# Substitutions in a minibinder against a Streptomyces polysaccharide lyase domain

The target, a polysaccharide lyase beta-sandwich domain-containing protein from Streptomyces (possibly just one domain of it): TLWFDHGTDPRAASYAYLLMPGASRRAVAARARDHRRLTVHANSADRQSVSIPSLGLLAANFWRAGTVGALTASAPASILVRRSARTRTAALHLADPMRGGEPLEIVWRHPVGRVTGHDPGIEILSAGRALRLRLTGGTAGASHHCEVTLG

The starting design, an 84-residue minibinder: MSLFVILDPDERFLLLATELPDGGIRGSALYIDRDGEASNYIVEREAGARTATARRPDSTLVFEPEGTDPESIAAALLDRLRRR

Here is the predicted structure of the unmutated complex.
């Protein structure tokens, strides 16, 4: 279990935990020692975001439009980015957690080489110094997948 | 608010959830099945409730975790998703 105090209200302090069900006691102990690598980027009413660099993972829940780190969402969004340093690629999983009426636009401000695949519900607006995507009318909870090479 | 990241890379499951000040839970789950098909759910449990929901536009899974903690929610949800 990882404890993190974000300093805004000690009695309401945010805590972040990384749990791996089914892991051995030795694997759990190794992950507990490695807990400093779980980075919390946001934990507020409007959004949550974490990264685990050793796993190539960046995740965010946006309950309102906004920006956290390199991720911007024009409307509520659930975003997971999984990177592979070995292959210099990333997979993005995007969902609209709410029934908005507006298309959802996502920006990931990370250099990408090219888009190697994407689900039909994703429109690639640009890919270069950043990746800009539009979900063309997502249904709440439906996941859309995009794969890229990293620049 | 307490933030939980529950990851099962072998099962391709991630729950990113927050325990709200009133004790309710809210978050999202991503599940990738053995065929590589991804699904995303909005996961909620009201404070004091025994049941939780995992919601998509075309379905809502209602389930009863064995405990009140986010780990119990993740375990129950993953069990439901594997049976589909």
């Amino acid at each position: 279990t990882l404890w993190f105090d974000h300093g805004t209200d000690p009695r309401a302090a945010s805590y972040a935990y990384l749990l791996m069900p089914g892991a051995s006691r030795r694997a759990v102990a190794a992950r507990a020692r490695d807990h400093r690598r779980l980075t919390v980027h946001a934990n507020s009413a409007d959004r949550q975001s974490v990264s685990i660099p050793s796993l190539g993972l960046l995740a965010a829940n946006f309950w309102r439009a906004g920006t956290v780190g390199a991720l911007t969402a024009s409307a509520p969004a659930s975003i997971l980015v999984r990177r592979s340093a070995r292959t210099r690629t990333a997979a993005l999983h995007l969902a609209d957690p709410m029934r908005g009426g507006e298309p959802l636009e996502i920006v990931w401000r990370h250099p990408v080489g090219r888009v190697t695949g994407h689900d039909p519900g994703i429109e690639i607006l640009s890919a270069g110094r950043a990746l800009r995507l539009r979900l063309t009318g997502g249904t709440a909870g439906a996941s859309h997948h995009c794969e890229v090479t990293l620049g | 608010m307490s933030l939980f990241v529950i990851l099962d890379p072998d099962e391709r499951f991630l729950l990113l959830a927050t325990e709200l000040p009133d004790g309710g839970i809210r978050g999202s789950a991503l599940y990738i099945d053995r065929d590589g098909e991804a699904s995303n759910y909005i996961v909620e449990r009201e404070a004091g409730a025994r049941t939780a929901t995992a919601r998509r536009p075309d379905s809502t899974l209602v389930f009863e975790p064995e405990g009140t903690d986010p780990e119990s929610i993740a375990a129950a949800l993953l069990d439901r998703l594997r049976r589909r």

The site consists largely of target strands and their loops. The binder's first strand pairs with target Y15 to L19, while its next strands lie across target V50, N61, W63 and H93. Every structure and binding outcome here is a computed prediction, not a measurement.

Substitutions always refer to the binder. Each trial is compared with the parent sequence, the best design so far.

## Trial 1

Binder L3 pairs with target Y15 and Y17 and packs against V40 and V50; binder S28 hydrogen-bonds to target N61 and S78. Claim: L3P/S28T binds better than the parent sequence. Agree or disagree?

Disagree; it is predicted to bind worse. The pose shifts, P3 loses target Y17, V40 and V50, and T28 makes little contact. Proline lacks a backbone NH, so it probably suits strand pairing poorly.

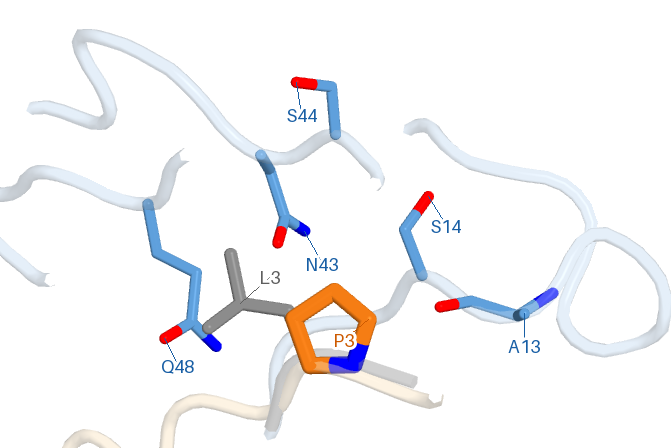
L3P near target S14, S44 and Q48, with the old binder overlaid on the new pose (old side chain gray, new orange, target blue). Throughout, dashed lines are the polar contacts of just the one model drawn; some don't hold up in repeat predictions, and the text doesn't count them.

## Trial 2

Binder L3 still lies against target V40 and V50, and binder S28 beside target N61 and S78. Should we expect L3M/S28Q to leave binding intact, or change it?

Leave it intact, by prediction. M3 keeps both valine contacts, and Q28 still bonds to target N61. Methionine plausibly supplies similar hydrophobic bulk.

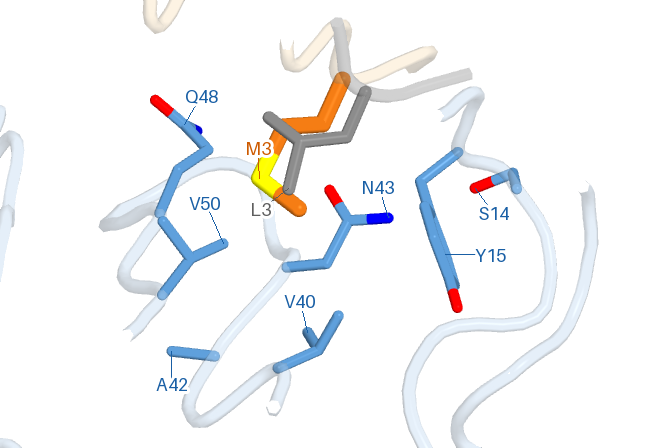
L3M with target V40, N43, Q48 and V50.

## Trial 3

Binder V5 pairs with target Y17 and L19 and touches L38 and V50; binder I42 rests on target W63 and P97. What would you expect V5K/I42V to do to binding strength?

Probably weaken it greatly. The pose moves, K5 loses the strand pairing and target V50, and V42 keeps only target P97. A charge among nonpolar side chains is the likely problem.

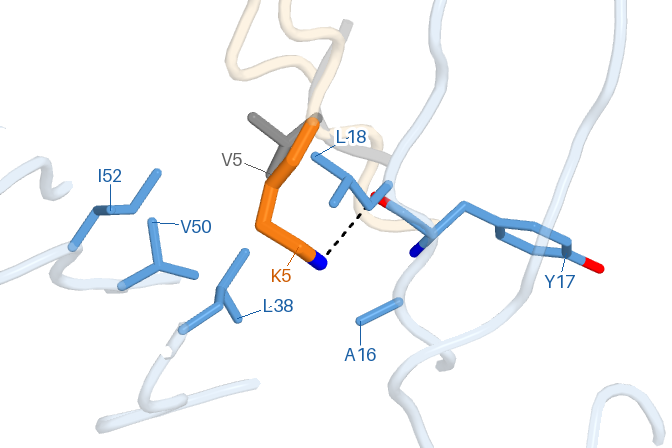
V5K with target L18, L38, V50 and I52.

## Trial 4

Binder N40 packs against target A95, while binder R56 and P57 graze target G141. Does N40D/R56E/P57T make the binder less effective?

Yes, it is predicted to be less effective. D40 moves to target H93 and T57 bonds to target S143, but hydrogen bonds from binder M1 and R26 disappear. Those losses may outweigh the gains.

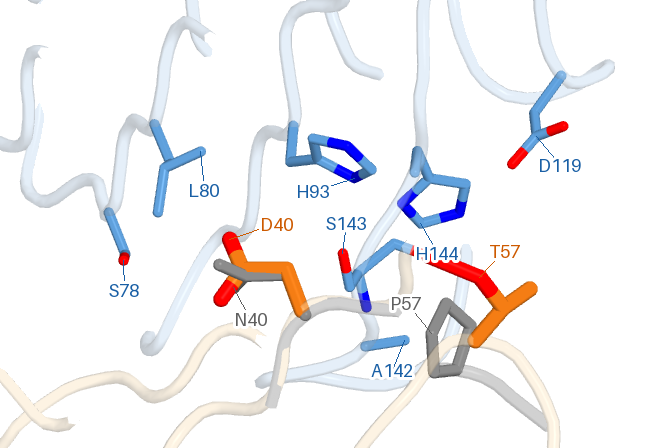
N40D and P57T near target H93 and S143, with the old binder overlaid on the new pose.

## Trial 5

Binder T18 touches target Q48, and binder I42 touches target W63 and P97. True or false: T18A/I42V costs some binding.

False; predicted binding is retained. Both smaller side chains keep their partners, so the trimmed atoms seem dispensable. This also points to lysine as the main trouble in trial 3.

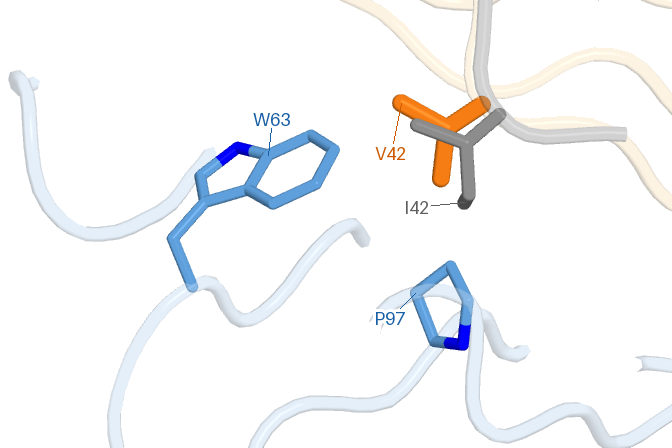
I42V with target W63 and P97.

## Trial 6

Binder V5 touches target L38 and V50, binder L7 pairs with target L19, and binder A38 grazes target H93 and S143. Should we worry that V5L/L7I/A38S might wreck binding?

No, it is predicted to enhance it, and all three substitutions enter the parent sequence. L5 additionally reaches target I52, S38 bonds to the backbone of target S143, and I7 makes only light contact. Fuller hydrophobic packing and the new bond may both contribute.

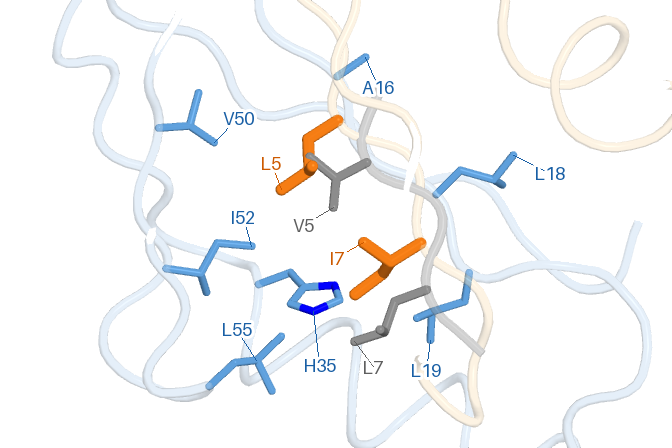
V5L and L7I with target L18, V50, I52 and L55.

## Trial 7

Binder L3 packs against target N43, Q48 and V50, binder T18 now bonds to target N43, and binder S38 to target S143. Claim: L3R/T18P/S38A outperforms the parent sequence. Agree or disagree?

Disagree; predicted binding is far worse. In a shifted pose, R3 retains only target N43, and the bonds from positions 18 and 38 vanish. A charge at a hydrophobic position and a proline within a strand are both plausible causes.

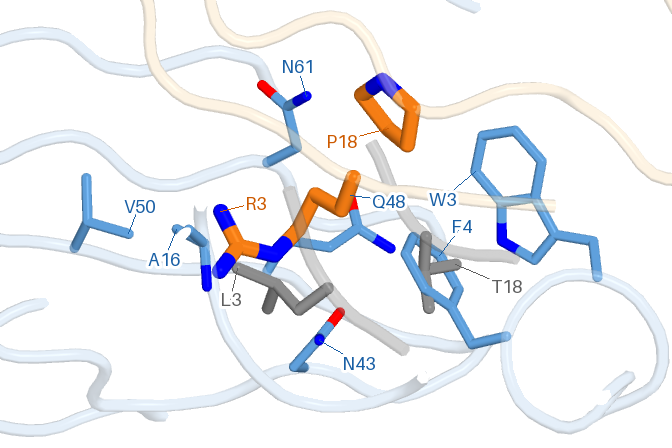
L3R and T18P with target N43, Q48 and V50.

## Trial 8

Binder I7 brushes target L18 and L55, binder E11 forms salt bridges with target R31 and R82, and binder I42 covers target W63, P97 and M98. Will I7F/E11Y/I42G change binding?

Yes, for the worse, the prediction says. F7 gains packing against target L18, I52 and L55, and Y11 against L57 and R82. However, the salt bridges go and G42 makes almost no contact; either loss could matter.

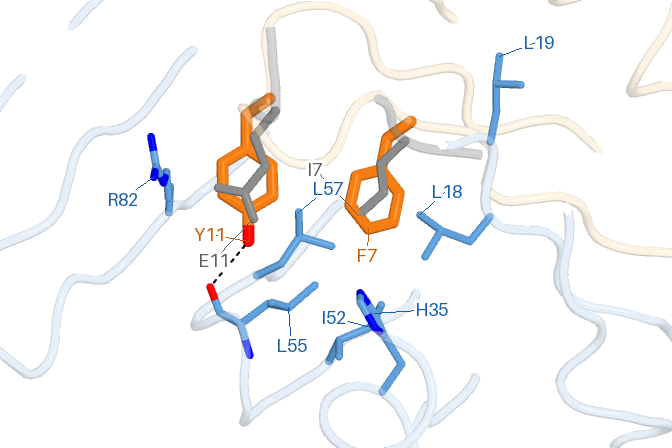
I7F and E11Y with target I52, L55, L57 and R82.

## Trial 9

Binder I6 has no consistent contact, and binder E11 pairs with target R31 and R82. What, if anything, should I6L/E11G do to binding?

Probably nothing. L6 touches target L19, while G11 gives up both salt bridges. Unless L6 compensates, those bridges seem to add little, which shifts suspicion in trial 8 toward G42 or the bulky aromatics.

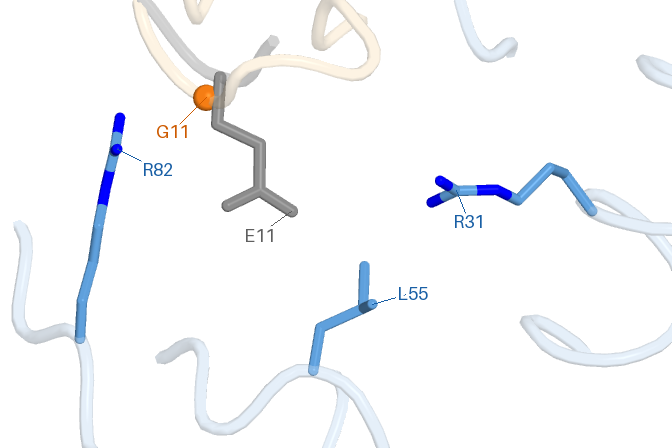
E11G with target R31 and R82.

## Trial 10

Binder P9 touches target A23, and binder L30 touches target H93. Does P9E/L30F render the binder less effective?

No, it is predicted to be more effective, and both substitutions join the parent sequence. E9 keeps the same partner, while F30 spreads over target S78, I79, L80 and H93. A broad ring likely covers this sheet better, although E9's share is not isolated.

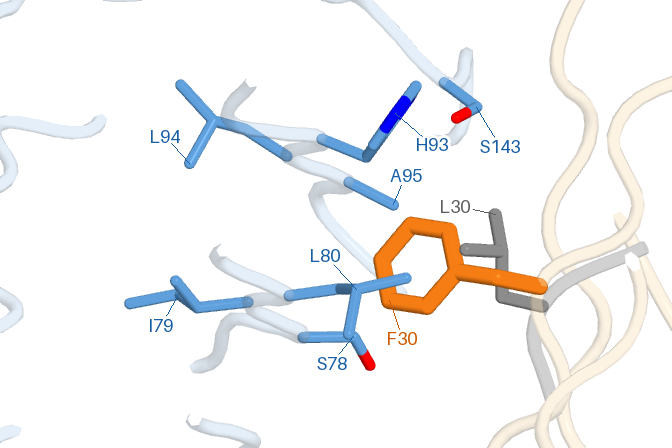
L30F with target S78, I79, L80 and H93.

## Trial 11

Binder F4 lies against target Y17; binder T18 bonds to target N43 and touches Q48. True or false: F4L/T18L sacrifices some binding.

True, and the predicted loss is large. L4 still meets target Y17, but L18 hardly engages, and binder positions 1 and 18 both lose their bonds to target N43. Since alanine was tolerated at 18, leucine may be too bulky for this polar spot. Losing the ring at 4 could also matter.

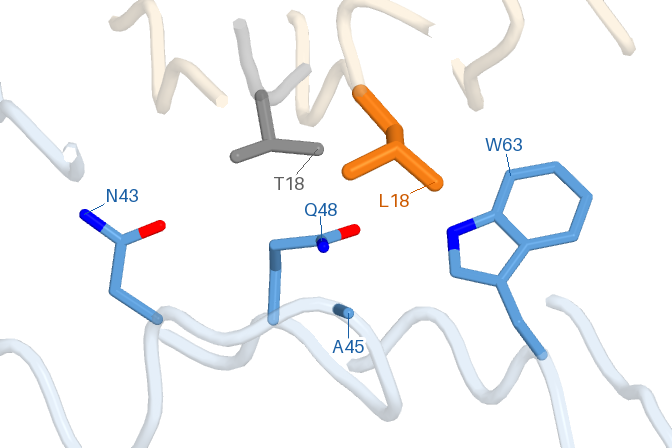
T18L with target N43, A45, Q48 and W63.

## Trial 12

Binder L3 and L5 share target V50, L5 also reaches target I52, and binder I32 touches target H93. Is there reason to fear that L3M/L5V/I32L harms binding?

Yes, binding is predicted to worsen. M3 keeps its packing but loses its backbone pairing, V5 no longer reaches target I52, and L32 leaves target H93. As methionine was tolerated earlier, the last two substitutions look likelier causes.

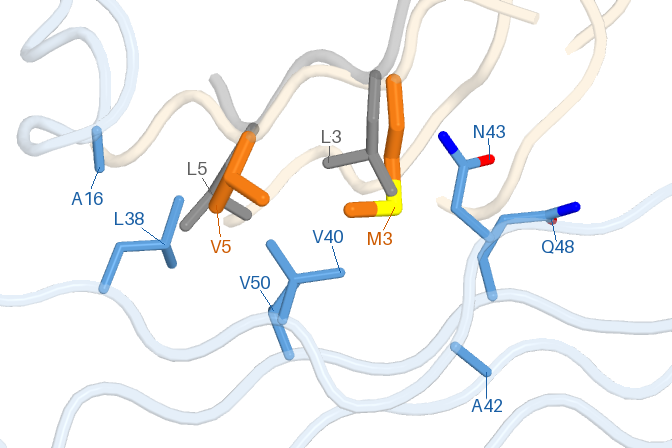
L3M and L5V with target L38, V40, Q48 and V50.

## Trial 13

Binder L14 touches target L57, and binder E37 has no lasting contact. Claim: L14F/E37R is a better binder than the parent sequence. Agree or disagree?

Agree; it is predicted to bind better, and both substitutions are carried forward. F14 spans target L57, L80 and R82, while R37 stays out of contact. The wider packing is the likelier explanation, though the charge reversal is not tested alone.

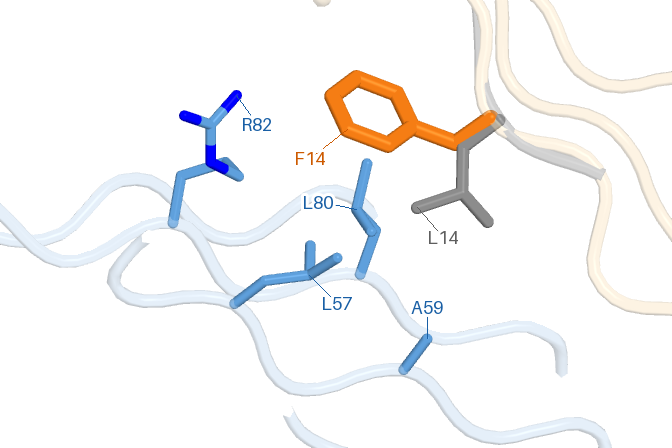
L14F with target L57, L80 and R82.

## Trial 14

Binder R34 makes no regular contact, and binder N40 rests on target A95. Should R34E/N40H leave binding intact, or change it?

It is expected to leave it intact. E34 remains unengaged, while H40 adds a bond to target S78 and packing against P97. The contacts do not explain why this brings no gain.

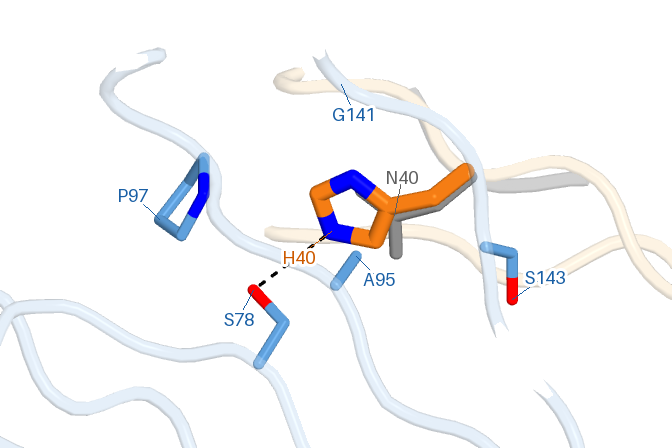
N40H with target S78, A95 and P97.

## Trial 15

Binder L3 pairs with target Y15 and Y17 and packs against A16, V40 and V50; binder E71 touches target L19. What would you expect from L3R/E71V?

Probably much weaker binding. The binder's first strand slips along its partner: R3 now pairs with target A13 and Y15, and V71 meets target Y17. As in trial 7, arginine leaves target V50, suggesting that this patch accommodates charge poorly.

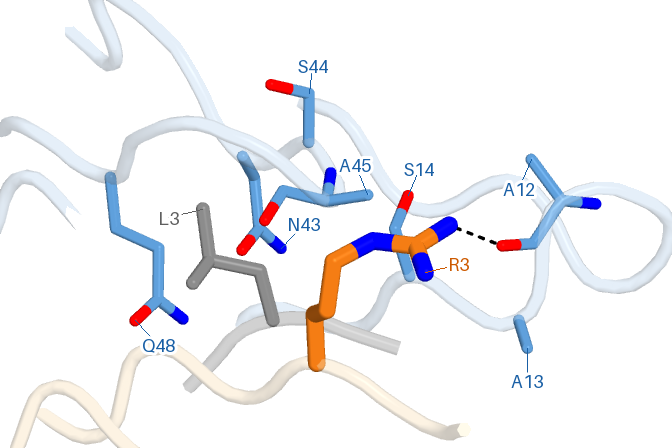
L3R with target A12, A13, N43 and S44.

## Trial 16

Binder F14 covers target L57, L80 and R82, binder L16 reaches target V50, A59 and A60, and binder E71 touches target L19. Does F14L/L16I/E71D make the binder less effective?

Yes, according to the prediction. L14 keeps only target L57, I16 loses both alanines, and D71 falls short of target L19. Reduced packing at all three positions probably explains the decline.

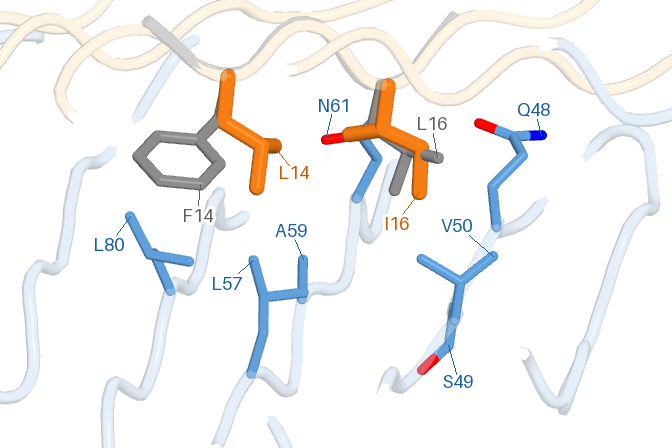
F14L and L16I with target V50, L57, A59 and L80.

## Trial 17

Binder E11 forms salt bridges with target R31 and R82, and binder S28 bonds to target S78. True or false: E11D/S28L costs binding.

False; modelled binding holds. D11 preserves both bridges, and L28 trades the hydrogen bond for packing against target N61, W63, S78 and P97, apparently an even exchange.

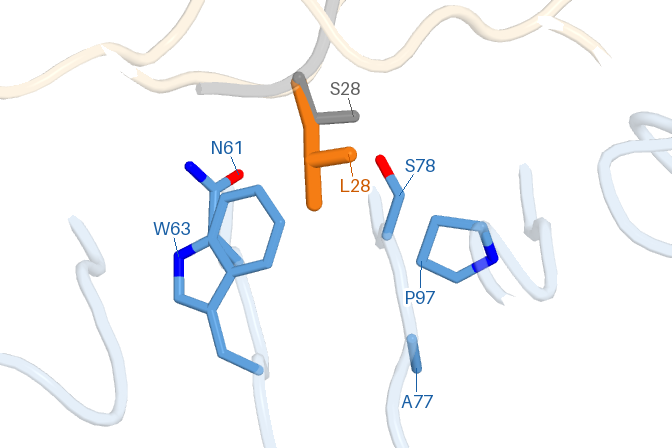
S28L with target N61, W63, S78 and P97.

## The resulting design

The best design comes from trial 13 and carries V5L/L7I/P9E/L14F/L30F/E37R/A38S. It is predicted to bind far better than the starting design, with a confidently modelled interface.

Its sequence: MSLFLIIDEDERFFLLATELPDGGIRGSAFYIDRDGRSSNYIVEREAGARTATARRPDSTLVFEPEGTDPESIAAALLDRLRRR

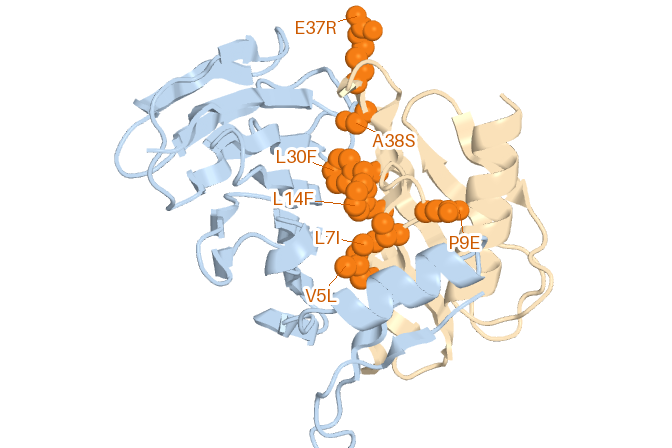
The final complex, with the target pale blue, the binder pale orange and side chains that differ from the start as orange spheres.

## What this target wants

The predictions favor a binder strand paired with target Y15, Y17 and L19, with hydrophobic side chains, preferably leucines, at binder positions 3 and 5 facing target V40, V50 and I52. They also favor leucine at binder 16 over target A59 and A60, and phenylalanines at binder 14 and 30 covering the sheet around target L57, L80 and H93. These preferences are inferred from substitutions made in groups.

Binder position 18 seems to need a small side chain, and 42 at least a valine against target W63 and P97. Positions 11, 28 and 40 tolerate some variety, and extra contacts there bring no clear predicted gain. The predictions argue against positive charge at binder 3 or 5, proline in the contacting strands, and trimming the side chains that cover the target's hydrophobic surface.